Side-chain swaps in an antibody Fv designed against ParE

The target is the plasmid stabilization system protein ParE from Methylophilus rhizosphaerae. The modelled site takes in its C-terminal helix and tail, together with neighbouring strands and loops.

Target sequence: MQVIFTQGAIDDLSDLKQSLKPELWKTTKKELEDKLKFIEKNPLAQPVPLELQDINSDFRQGLTRYCRIIYEVVEDNIYIYLICNQARDLNAVFFRRMSQHKI

Starting Fv: VH: QVQLVESGGGSVQPGRSLRLSCEASGFTFSENGMHWVRQPPGKGLEWVSSINDDGSSTAYADSVKGRFTISRDNARNSLYLQMNSLRLEDTAFYYCAKNQFVSPKPGQKEYYWGQGTLVTVSS VL: QSVLTQPPSASGTPGQRVTISCSGSSSNFRVNFIYWYQQLPGTAPKLLIYRNKKRPSGVPDRFSGSRSGTSASLAISGLRSEDEADYYCAAVDPSSKSPTVFGTGTKVTVL

A model of the two together, with the target as the first chain:
């Protein structure tokens, strides 16, 4: 399977880098990379986030100490949709992002 | 049930203006991005403009930038398209649409389109 | 504005399988999902397929979508006279950063 970053996820990484002190960013980046490697090898092993259990979707989350990764397995690809601070309200962040799609 | 109802279409000469309206019901309008899509008669679909849930972010097709303005009034559940400096090539059916990337709950559709309003620009 | 390429027409007899191709640049396909719309004469477009191959509630399973590389396909099996319509693909950005890119449209005729 191939990991594909959406532009939203790329922007999220850039935002995290800007908001974190350099040493915390180094640690956070390493933990995200390790979690993404785990997701790549075991894409269906991660749980559905509690906040998304009542929607008709296959979203899954990977957690690090500081961050949450929201992704989905679609065919032979793993789409990374959102990377955020674990403390953020997922309903506010993820659902708002997903309800703004341009047609 | 979700409804999107467009109005304000008509016939105008080139260089004139029209304002389209879209009245929404059956969903929480203020939590959704809204969109305009047009279709010239007998031709394909073209994205025109989009606005996010609170109106803080807008986007336009290159063909309409500087001439068209999208806006919304969340208190009235209304979406608008102000069309200035109209050209012959702006002749089309204009559709109001809502789209979500995913179905948020069983029984809800990911998208809805209005029935469209016709704008004719001719001399 | 970029556009996805579709054949202008396709035809079949009742009961046959008709396929419609949709192709674009790798930038349209790499991170975007493919949607399919049906437009019956004189009506607004109706979503048939979203996120490459998923069907909304109420869309029969004789409509199916697939995707490979920089192309996608809509298949209509068991073709019926009511399937005579225009069909559009669209590339949708799941992050909402890029505008949707529509296909050129395919008119399906039932013979």
């Amino acid at each position: 399977m191939q990991v594909i970053f959406t532009q939203g996820a790329i922007d999220d990484l850039s935002d995290l880098k800007q908001s974190l002190k350099p040493e915390l960013w180094k640690t956070t980046k390493k933990e995200l990379e390790d979690k993404l490697k785990f997701i790549e090898k075991n894409p269906l092993a991660q749980p559905v986030p509690l906040e998304l259990q009542d929607i008709n979707s296959d979203f899954r989350q990977g957690l690090t100490r500081y961050c949450r990764i929201i992704y989905e397995v679609v065919e032979d690809n793993i789409y990374i949709y959102l990377i955020c601070n674990q403390a953020r309200d997922l309903n506010a962040v993820f659902f708002r992002r997903m309800s703004q799609h341009k047609i | 049930q979700v409804q999107l109802v467009e109005s304000g279409g008509g016939s105008v000469q080139p260089g004139r203006s029209l304002r389209l309206s879209c009245e929404a019901s059956g969903f929480t309008f203020s939590e959704n991005g809204m969109h305009w899509v047009r279709q010239p008669p007998g031709k394909g679909l073209e994205w025109v403009s989009s606005i996010n849930d609170d109106g803080s972010s807008t986007a336009y097709a290159d063909s309409v930038k500087g001439r068209f303005t999208i806006s919304r009034d969340n208190a009235r559940n209304s979406l608008y398209l102000q069309m200035n400096s109209l050209r012959l090539e702006d002749t089309a059916f204009y559709y109001c649409a809502k789209n979500q990337f995913v179905s948020p709950k069983p029984g809800q559709k990911e998208y809805y389109w209005g029935q469209g309003t016709l704008v004719t620009v001719s001399s | 504005q970029s556009v996805l390429t579709q054949p202008p027409s396709a035809s079949g007899t009742p009961g046959q399988r008709v396929t419609i191709s949709c192709s674009g640049s790798s930038s349209n396909f790499r991170v975007n999902f493919i949607y399919w719309y049906q437009q019956l004469p004189g009506t607004a477009p109706k979503l048939l397929i979203y996120r490459n191959k998923k069907r909304p509630s109420g869309v029969p399973d004789r409509f199916s979508g697939s995707r490979s590389g920089t192309s996608a396909s809509l298949a209509i099996s068991g073709l019926r006279s009511e399937d005579e319509a225009d069909y559009y693909c669209a590339a949708v950005d799941p992050s909402s950063k890029s505008p949707t890119v529509f296909g050129t449209g395919t008119k399906v005729t039932v013979l």

Every structure here is predicted, and each effect reflects a model's assessment of the interface, not a measurement. Numbering is sequential along each chain. Binder residues are marked VH or VL, and unmarked residues belong to ParE. Each design is made from, and compared with, the best one so far, called the parent.

(1) VL Pro94→Phe with VL Pro99→Leu, both in CDR-L3, ranks lower than the starting Fv. In that parent, VL Pro94 rests against target Tyr81 and hydrogen-bonds through its backbone to His101, while VL Pro99 only grazes Lys102. The model cannot place the variant reliably, so its contacts are unknown. Proline restricts the backbone, and losing both may loosen the loop. Neither swap is kept.

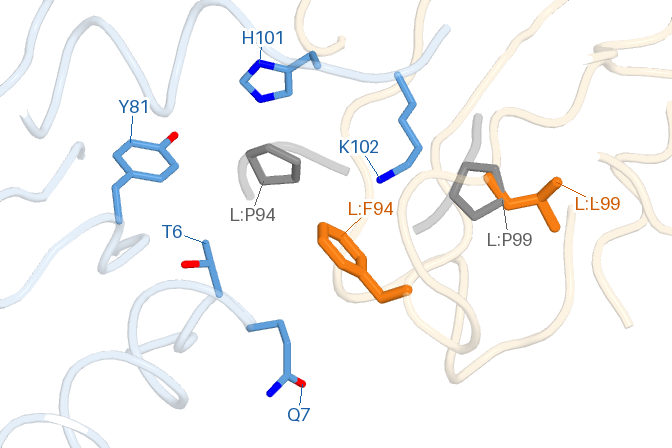
VL Pro94→Phe and VL Pro99→Leu laid onto the parent's pose near target Tyr81, His101 and Lys102, with old side chains gray, new ones orange and target residues blue. In every panel, a dashed line is a polar contact in that particular model; some don't hold up in repeat predictions, and the text doesn't count them.

(2) With VH Asp54→Asn in CDR-H2 and VL Phe33→Asp in CDR-L1, the modelled interface deteriorates. In the parent, VH Asp54 forms a salt bridge with target Arg96, and VL Phe33 covers Val74, Tyr79 and Tyr81 on the strands. The new pose is uncertain. Either neutralizing the acid or placing a charge on a largely hydrophobic patch could account for the loss, and the parent stands.

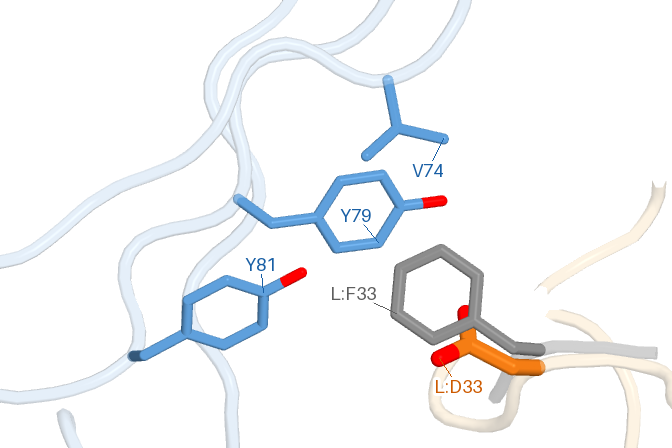
VL Phe33→Asp laid onto the parent's pose, with target Val74, Tyr79 and Tyr81.

(3) The design carrying VH Gln100→Ile in CDR-H3 and VL Arg51→Phe in CDR-L2 scores below the parent and is dropped. VH Gln100 makes only marginal contact with target Met98, whereas VL Arg51 pairs with the charge of Glu72. No dependable pose emerges, but phenylalanine cannot form that salt bridge, which is a plausible cost.

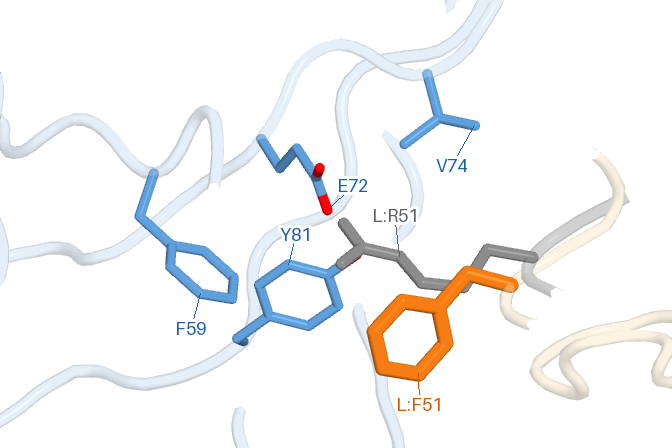
VL Arg51→Phe superimposed on the parent's pose, near target Phe59, Glu72, Val74 and Tyr81.

(4) VH Gly33→Gln in CDR-H1 and VL Thr100→Lys in CDR-L3 make the Fv less likely to bind, by the model. In the parent, VH Gly33 shares a backbone hydrogen bond with target Ser99, and VL Thr100 bonds to the backbone of Lys102 while lying against Ile103. The variant's placement is unreliable. Longer side chains may crowd the C-terminal segment, and the added lysine may repel target Lys102. Both swaps are discarded.

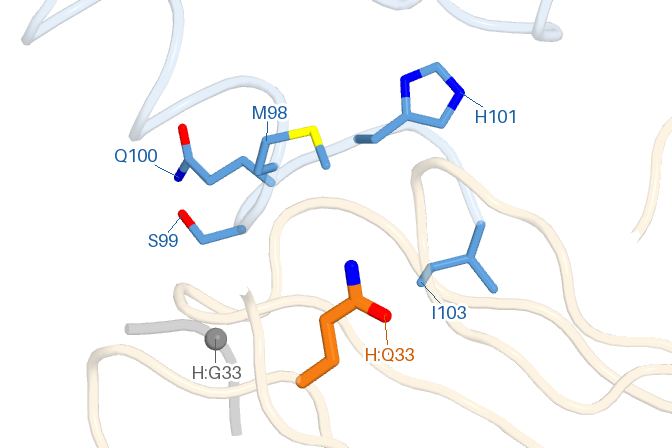
VH Gly33→Gln beside target Met98, Ser99, Gln100, His101 and Ile103.

(5) Combining VH Asn52→Ser in CDR-H2 with VL Pro94→Arg gives a design that ranks lower, leaving the parent unchanged. VH Asn52 just brushes target Arg96 and Gln100, while VL Pro94 has firmer contacts with Tyr81 and His101. A flexible, charged arginine may be a poor substitute for a compact ring against tyrosine, though the new pose is too uncertain to show this.

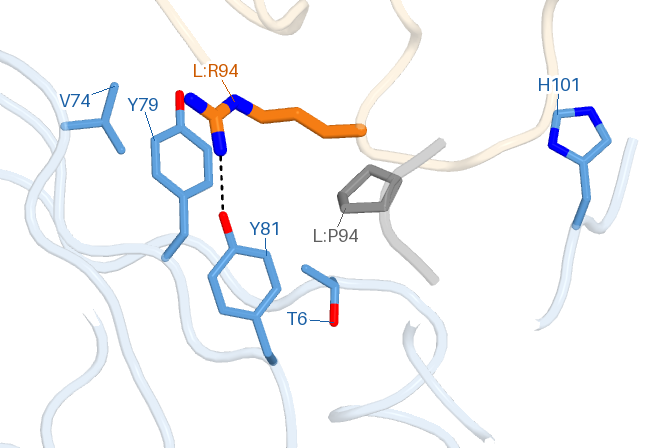
VL Pro94→Arg with target Thr6, Val74, Tyr79, Tyr81 and His101.

(6) VH Asp53→Glu in CDR-H2, VL Asn52→Phe in CDR-L2 and VL Pro99→Leu together score below the parent and are not retained. VH Asp53 sits against the target helix, with a salt bridge to Arg96 and a backbone hydrogen bond to Gln100. VL Asn52 skims Val74 and Glu75, as VL Pro99 does Lys102. Glutamate keeps the charge but reaches farther, possibly spoiling a close fit. Without a trustworthy pose, the cause remains open.

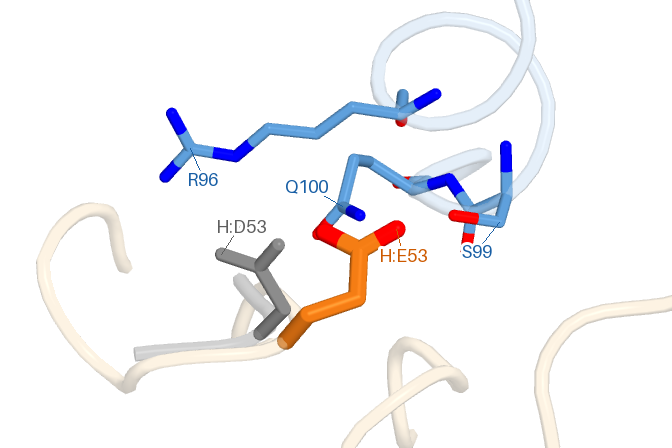
VH Asp53→Glu laid onto the parent's pose, beside target Arg96, Ser99 and Gln100.

(7) After VH Pro104→Leu in CDR-H3 and VL Lys97→Pro in CDR-L3, the modelled interface deteriorates. The parent's VH Pro104 lies at the fringe of target Asp54 and Ile55, while VL Lys97 runs along Gln7 and Gly8 and forms a salt bridge with Asp11. The model finds no convincing arrangement for the variant. The new proline removes a charge and may bend CDR-L3 unfavorably. The parent is kept.

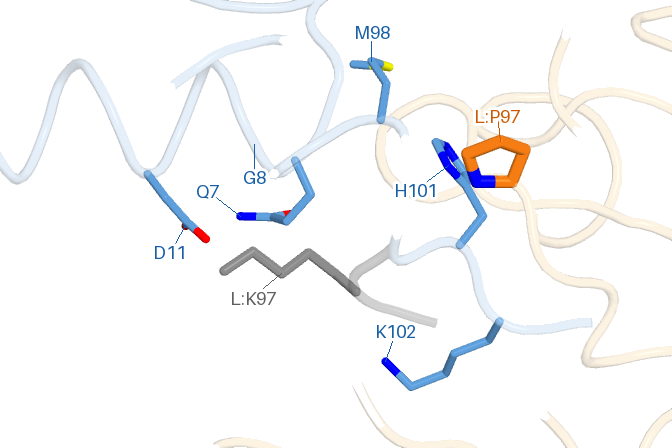
VL Lys97→Pro overlaid on the parent's pose, near target Gln7, Gly8 and Asp11.

(8) The design with VH Asp53→Asn, VL Ser95→Tyr and VL Thr100→Lys ranks lower and is set aside. Asparagine cannot keep the salt bridge to target Arg96, and lysine again replaces the threonine that holds Lys102 and Ile103. VL Ser95, in CDR-L3, lightly contacts Thr6, Gln7, Gly8 and His101, where tyrosine may be too bulky. The pose is unresolved, and any of these swaps could be responsible.

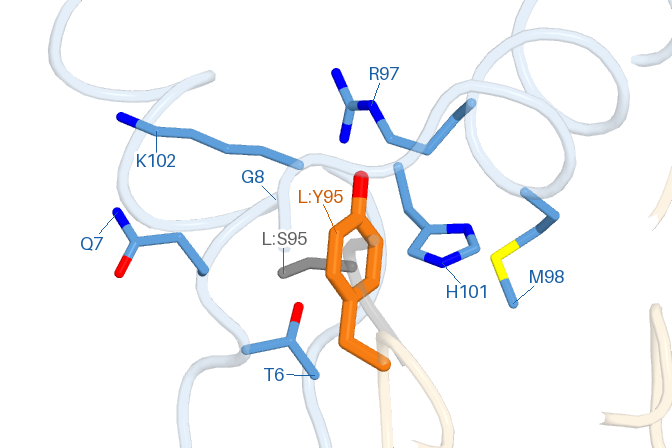
VL Ser95→Tyr among target residues including Thr6, Gln7, Gly8 and His101.

(9) VH Ser103→Leu in CDR-H3, VL Val31→Tyr in CDR-L1 and VL Lys54→Arg in CDR-L2 yield an Fv that the model finds less likely to bind. In the parent, VH Ser103 scarcely reaches target Ile55, VL Val31 leans on Ile4, and VL Lys54 forms salt bridges with Asp58 and Glu72. Each replacement is larger, so crowding is possible, but no reliable pose confirms it. None is carried forward.

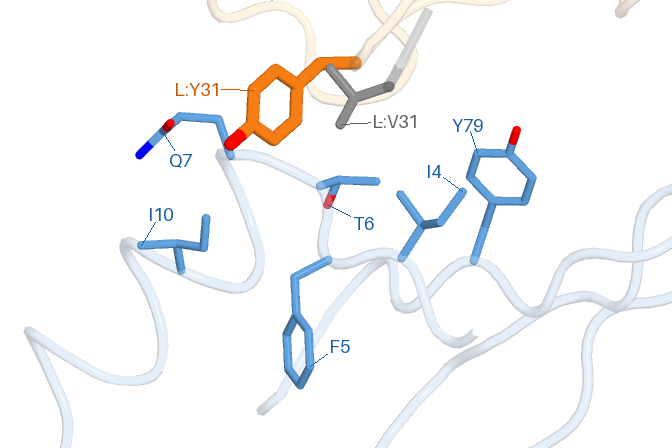
VL Val31→Tyr laid onto the parent's pose, near target Ile4, Phe5, Thr6 and Tyr79.

(10) VH Ala97→Val, at the base of CDR-H3, paired with VL Arg51→Trp scores below the parent, which stays in place. VH Ala97 has only slight contact with target Ile103, and VL Arg51 is the charge partner of Glu72. The variant's contacts cannot be read with confidence. Both aromatic replacements of this arginine accompany a decline, suggesting that its charge matters, although neither is tested alone.

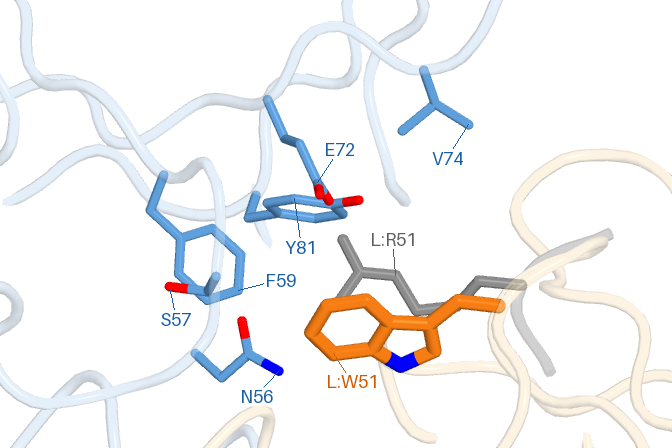
VL Arg51→Trp superimposed on the parent's pose, near target Phe59, Glu72, Val74 and Tyr81.

(11) With VH Phe101→Val in CDR-H3 and VL Asp93→Thr in CDR-L3, the design ranks lower and is dropped. VH Phe101 lies against target Met98 and His101 and shares a backbone hydrogen bond with Met98, whereas VL Asp93 merely grazes His101. The new pose is doubtful, but valine probably cannot fill the space the ring occupies.

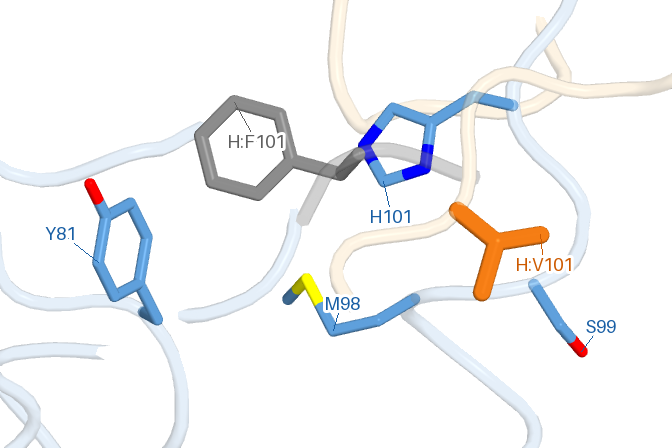
VH Phe101→Val laid onto the parent's pose, with target Tyr81, Met98, Ser99 and His101.

(12) VH Phe101→Leu together with VL Lys97→Pro makes the modelled interface deteriorate, so the starting Fv remains the parent. The swaps remove the ring that meets target Met98 and His101 and the charge that meets Asp11, and the model settles on no clear pose. Leucine may be an incomplete substitute for phenylalanine, but the proline, shared with design 7, could explain the result by itself.

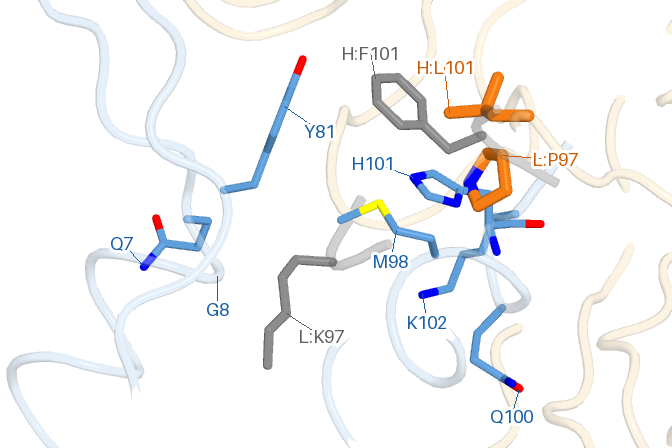
VL Lys97→Pro and VH Phe101→Leu overlaid on the parent's pose, near target Gln7, Gly8, Met98 and His101.

(13) VL Arg30→Glu and VL Phe33→Met in CDR-L1, with VL Ser95→Thr, rank far higher than the parent. Where VL Arg30 only brushes target Ile4 and Tyr79, VL Glu30 hydrogen-bonds to Asn77, through its backbone rather than its acid group. VL Met33 keeps the contact with Tyr79 but gives up Val74 and Tyr81. VL Thr95 remains a light contact, now along Ile4 to Gln7 and Ile10. Nearby, VL Val31 gains a backbone hydrogen bond to Tyr79, VL Arg51 settles against Glu72, and VL Asn52 meets Val74. Close packing is lost between VH Val37 and Ile103, VH Asp53 and Arg96, and VL Pro94 and Tyr81. CDR-L1 may be better seated along the strands, but no single swap can be credited. This design becomes the parent.

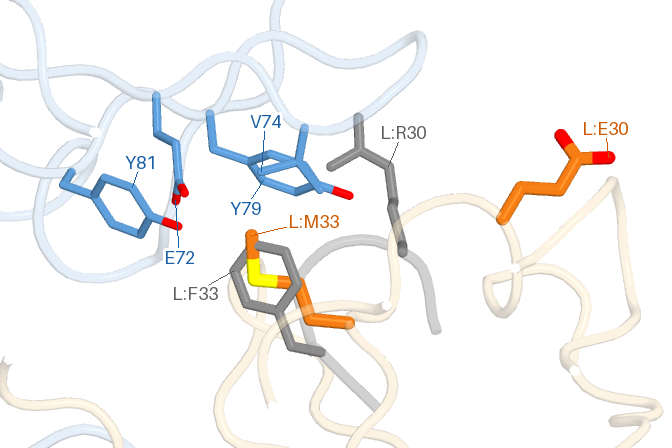
VL Phe33→Met and VL Arg30→Glu with target Glu72, Val74, Tyr79 and Tyr81.

(14) The reversion VL Met33→Phe, along with VL Ser98→Ala in CDR-L3, scores above the new parent. Methionine reaches only target Tyr79, while the ring again spans Val74, Tyr79 and Tyr81. VL Ala98 preserves the serine's backbone hydrogen bond to Lys102. Elsewhere, VL Tyr35 bonds to His101, VL Lys53 forms a salt bridge with Glu75, and VH Val37 regains Ile103. VL Glu30 loses its bond to Asn77, and the packing just gained by VL Arg51 and VL Asn52 lapses. Broader coverage of the hydrophobic patch is a reasonable explanation, implying that design 13 may gain despite its methionine, though the alanine could also contribute. Both swaps pass into the parent.

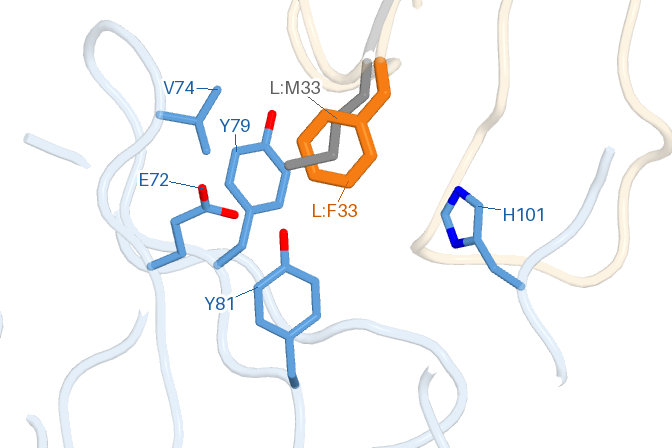
VL Met33→Phe with target Glu72, Val74, Tyr79, Tyr81 and His101.

(15) With VH His35→Asn in CDR-H1 and VL Ser96→Asn in CDR-L3, the modelled interface improves. VH His35 rests against target Lys102 and Ile103, whereas VH Asn35 contacts Ile103 and hydrogen-bonds to its backbone. VL Asn96 keeps the serine's backbone bond to Lys102, adds side-chain bonds to Lys102 and the backbone of Gln100, and lies against His101. VH Trp47 and VH Ser50 close in on Lys102, and VH Asn52 on Ser99. In exchange, the hydrogen bonds from VH Gly33 to Ser99 and VH Asp53 to Gln100 disappear, as does the contact of VH Val37 with Ile103. Asparagine both donates and accepts hydrogen bonds, which probably suits the tail's exposed backbone. The swaps are kept together, their separate contributions unknown.

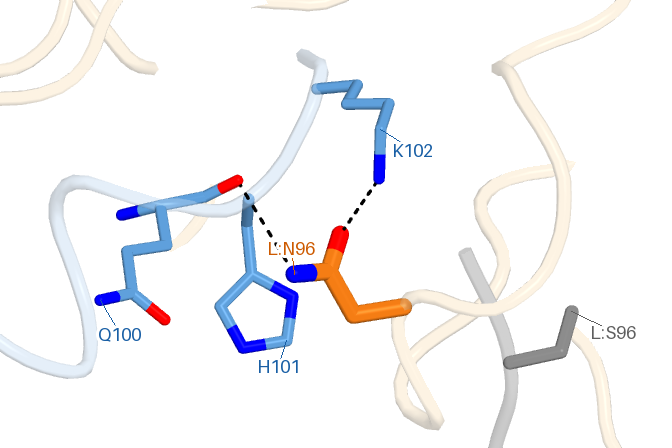
VL Ser96→Asn with target Gln100, His101 and Lys102, the parent laid onto the new pose.

Design 15 is the best overall, ranking far higher than the starting Fv, and its interface is predicted with confidence. It carries VH His35→Asn, VL Arg30→Glu, VL Ser95→Thr, VL Ser96→Asn and VL Ser98→Ala.

Final Fv: VH: QVQLVESGGGSVQPGRSLRLSCEASGFTFSENGMNWVRQPPGKGLEWVSSINDDGSSTAYADSVKGRFTISRDNARNSLYLQMNSLRLEDTAFYYCAKNQFVSPKPGQKEYYWGQGTLVTVSS VL: QSVLTQPPSASGTPGQRVTISCSGSSSNFEVNFIYWYQQLPGTAPKLLIYRNKKRPSGVPDRFSGSRSGTSASLAISGLRSEDEADYYCAAVDPTNKAPTVFGTGTKVTVL

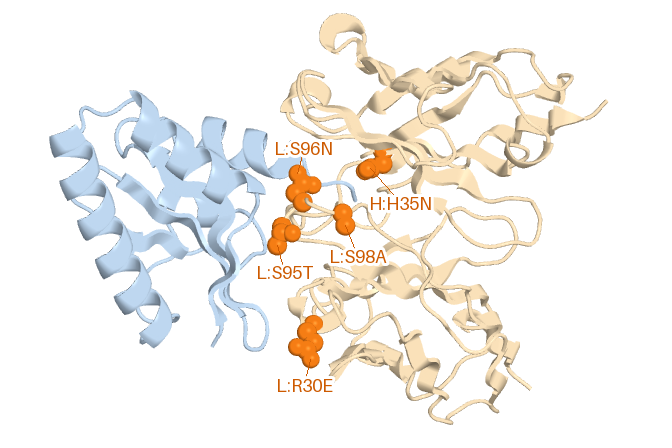
The whole final complex, with ParE pale blue, the Fv pale orange and the side chains that differ from the start as orange spheres.

The predictions favor a binder that holds ParE's tail while covering the adjacent strands, although every preference is inferred from swaps made in groups. At the tail, they favor compact polar side chains that bond to the target backbone, namely VH Asn35, VL Asn96 and VL Thr100. Beside these, an aromatic VH Phe101 lies against target Tyr81, Met98, His101 and Ile103. On the strands, they favor VL Phe33 over Val74 and Tyr79 and a small hydrophobic VL Val31 against Ile4, with VL Glu30 and VL Thr95 bonding through their backbones to nearby Asn77 and Gln7. Complementary charges complete the site, with VH Asp53 and VH Asp54 facing Arg96, VL Arg51 facing Glu72, and VL Lys54 facing Asp58.

The predictions disfavor designs that remove these charge pairs, put an acid on the hydrophobic patch, shrink VH Phe101, or place long side chains at VH position 33 or VL position 100. In CDR-L3, they favor keeping the proline at VL position 94 and avoiding one at VL position 97.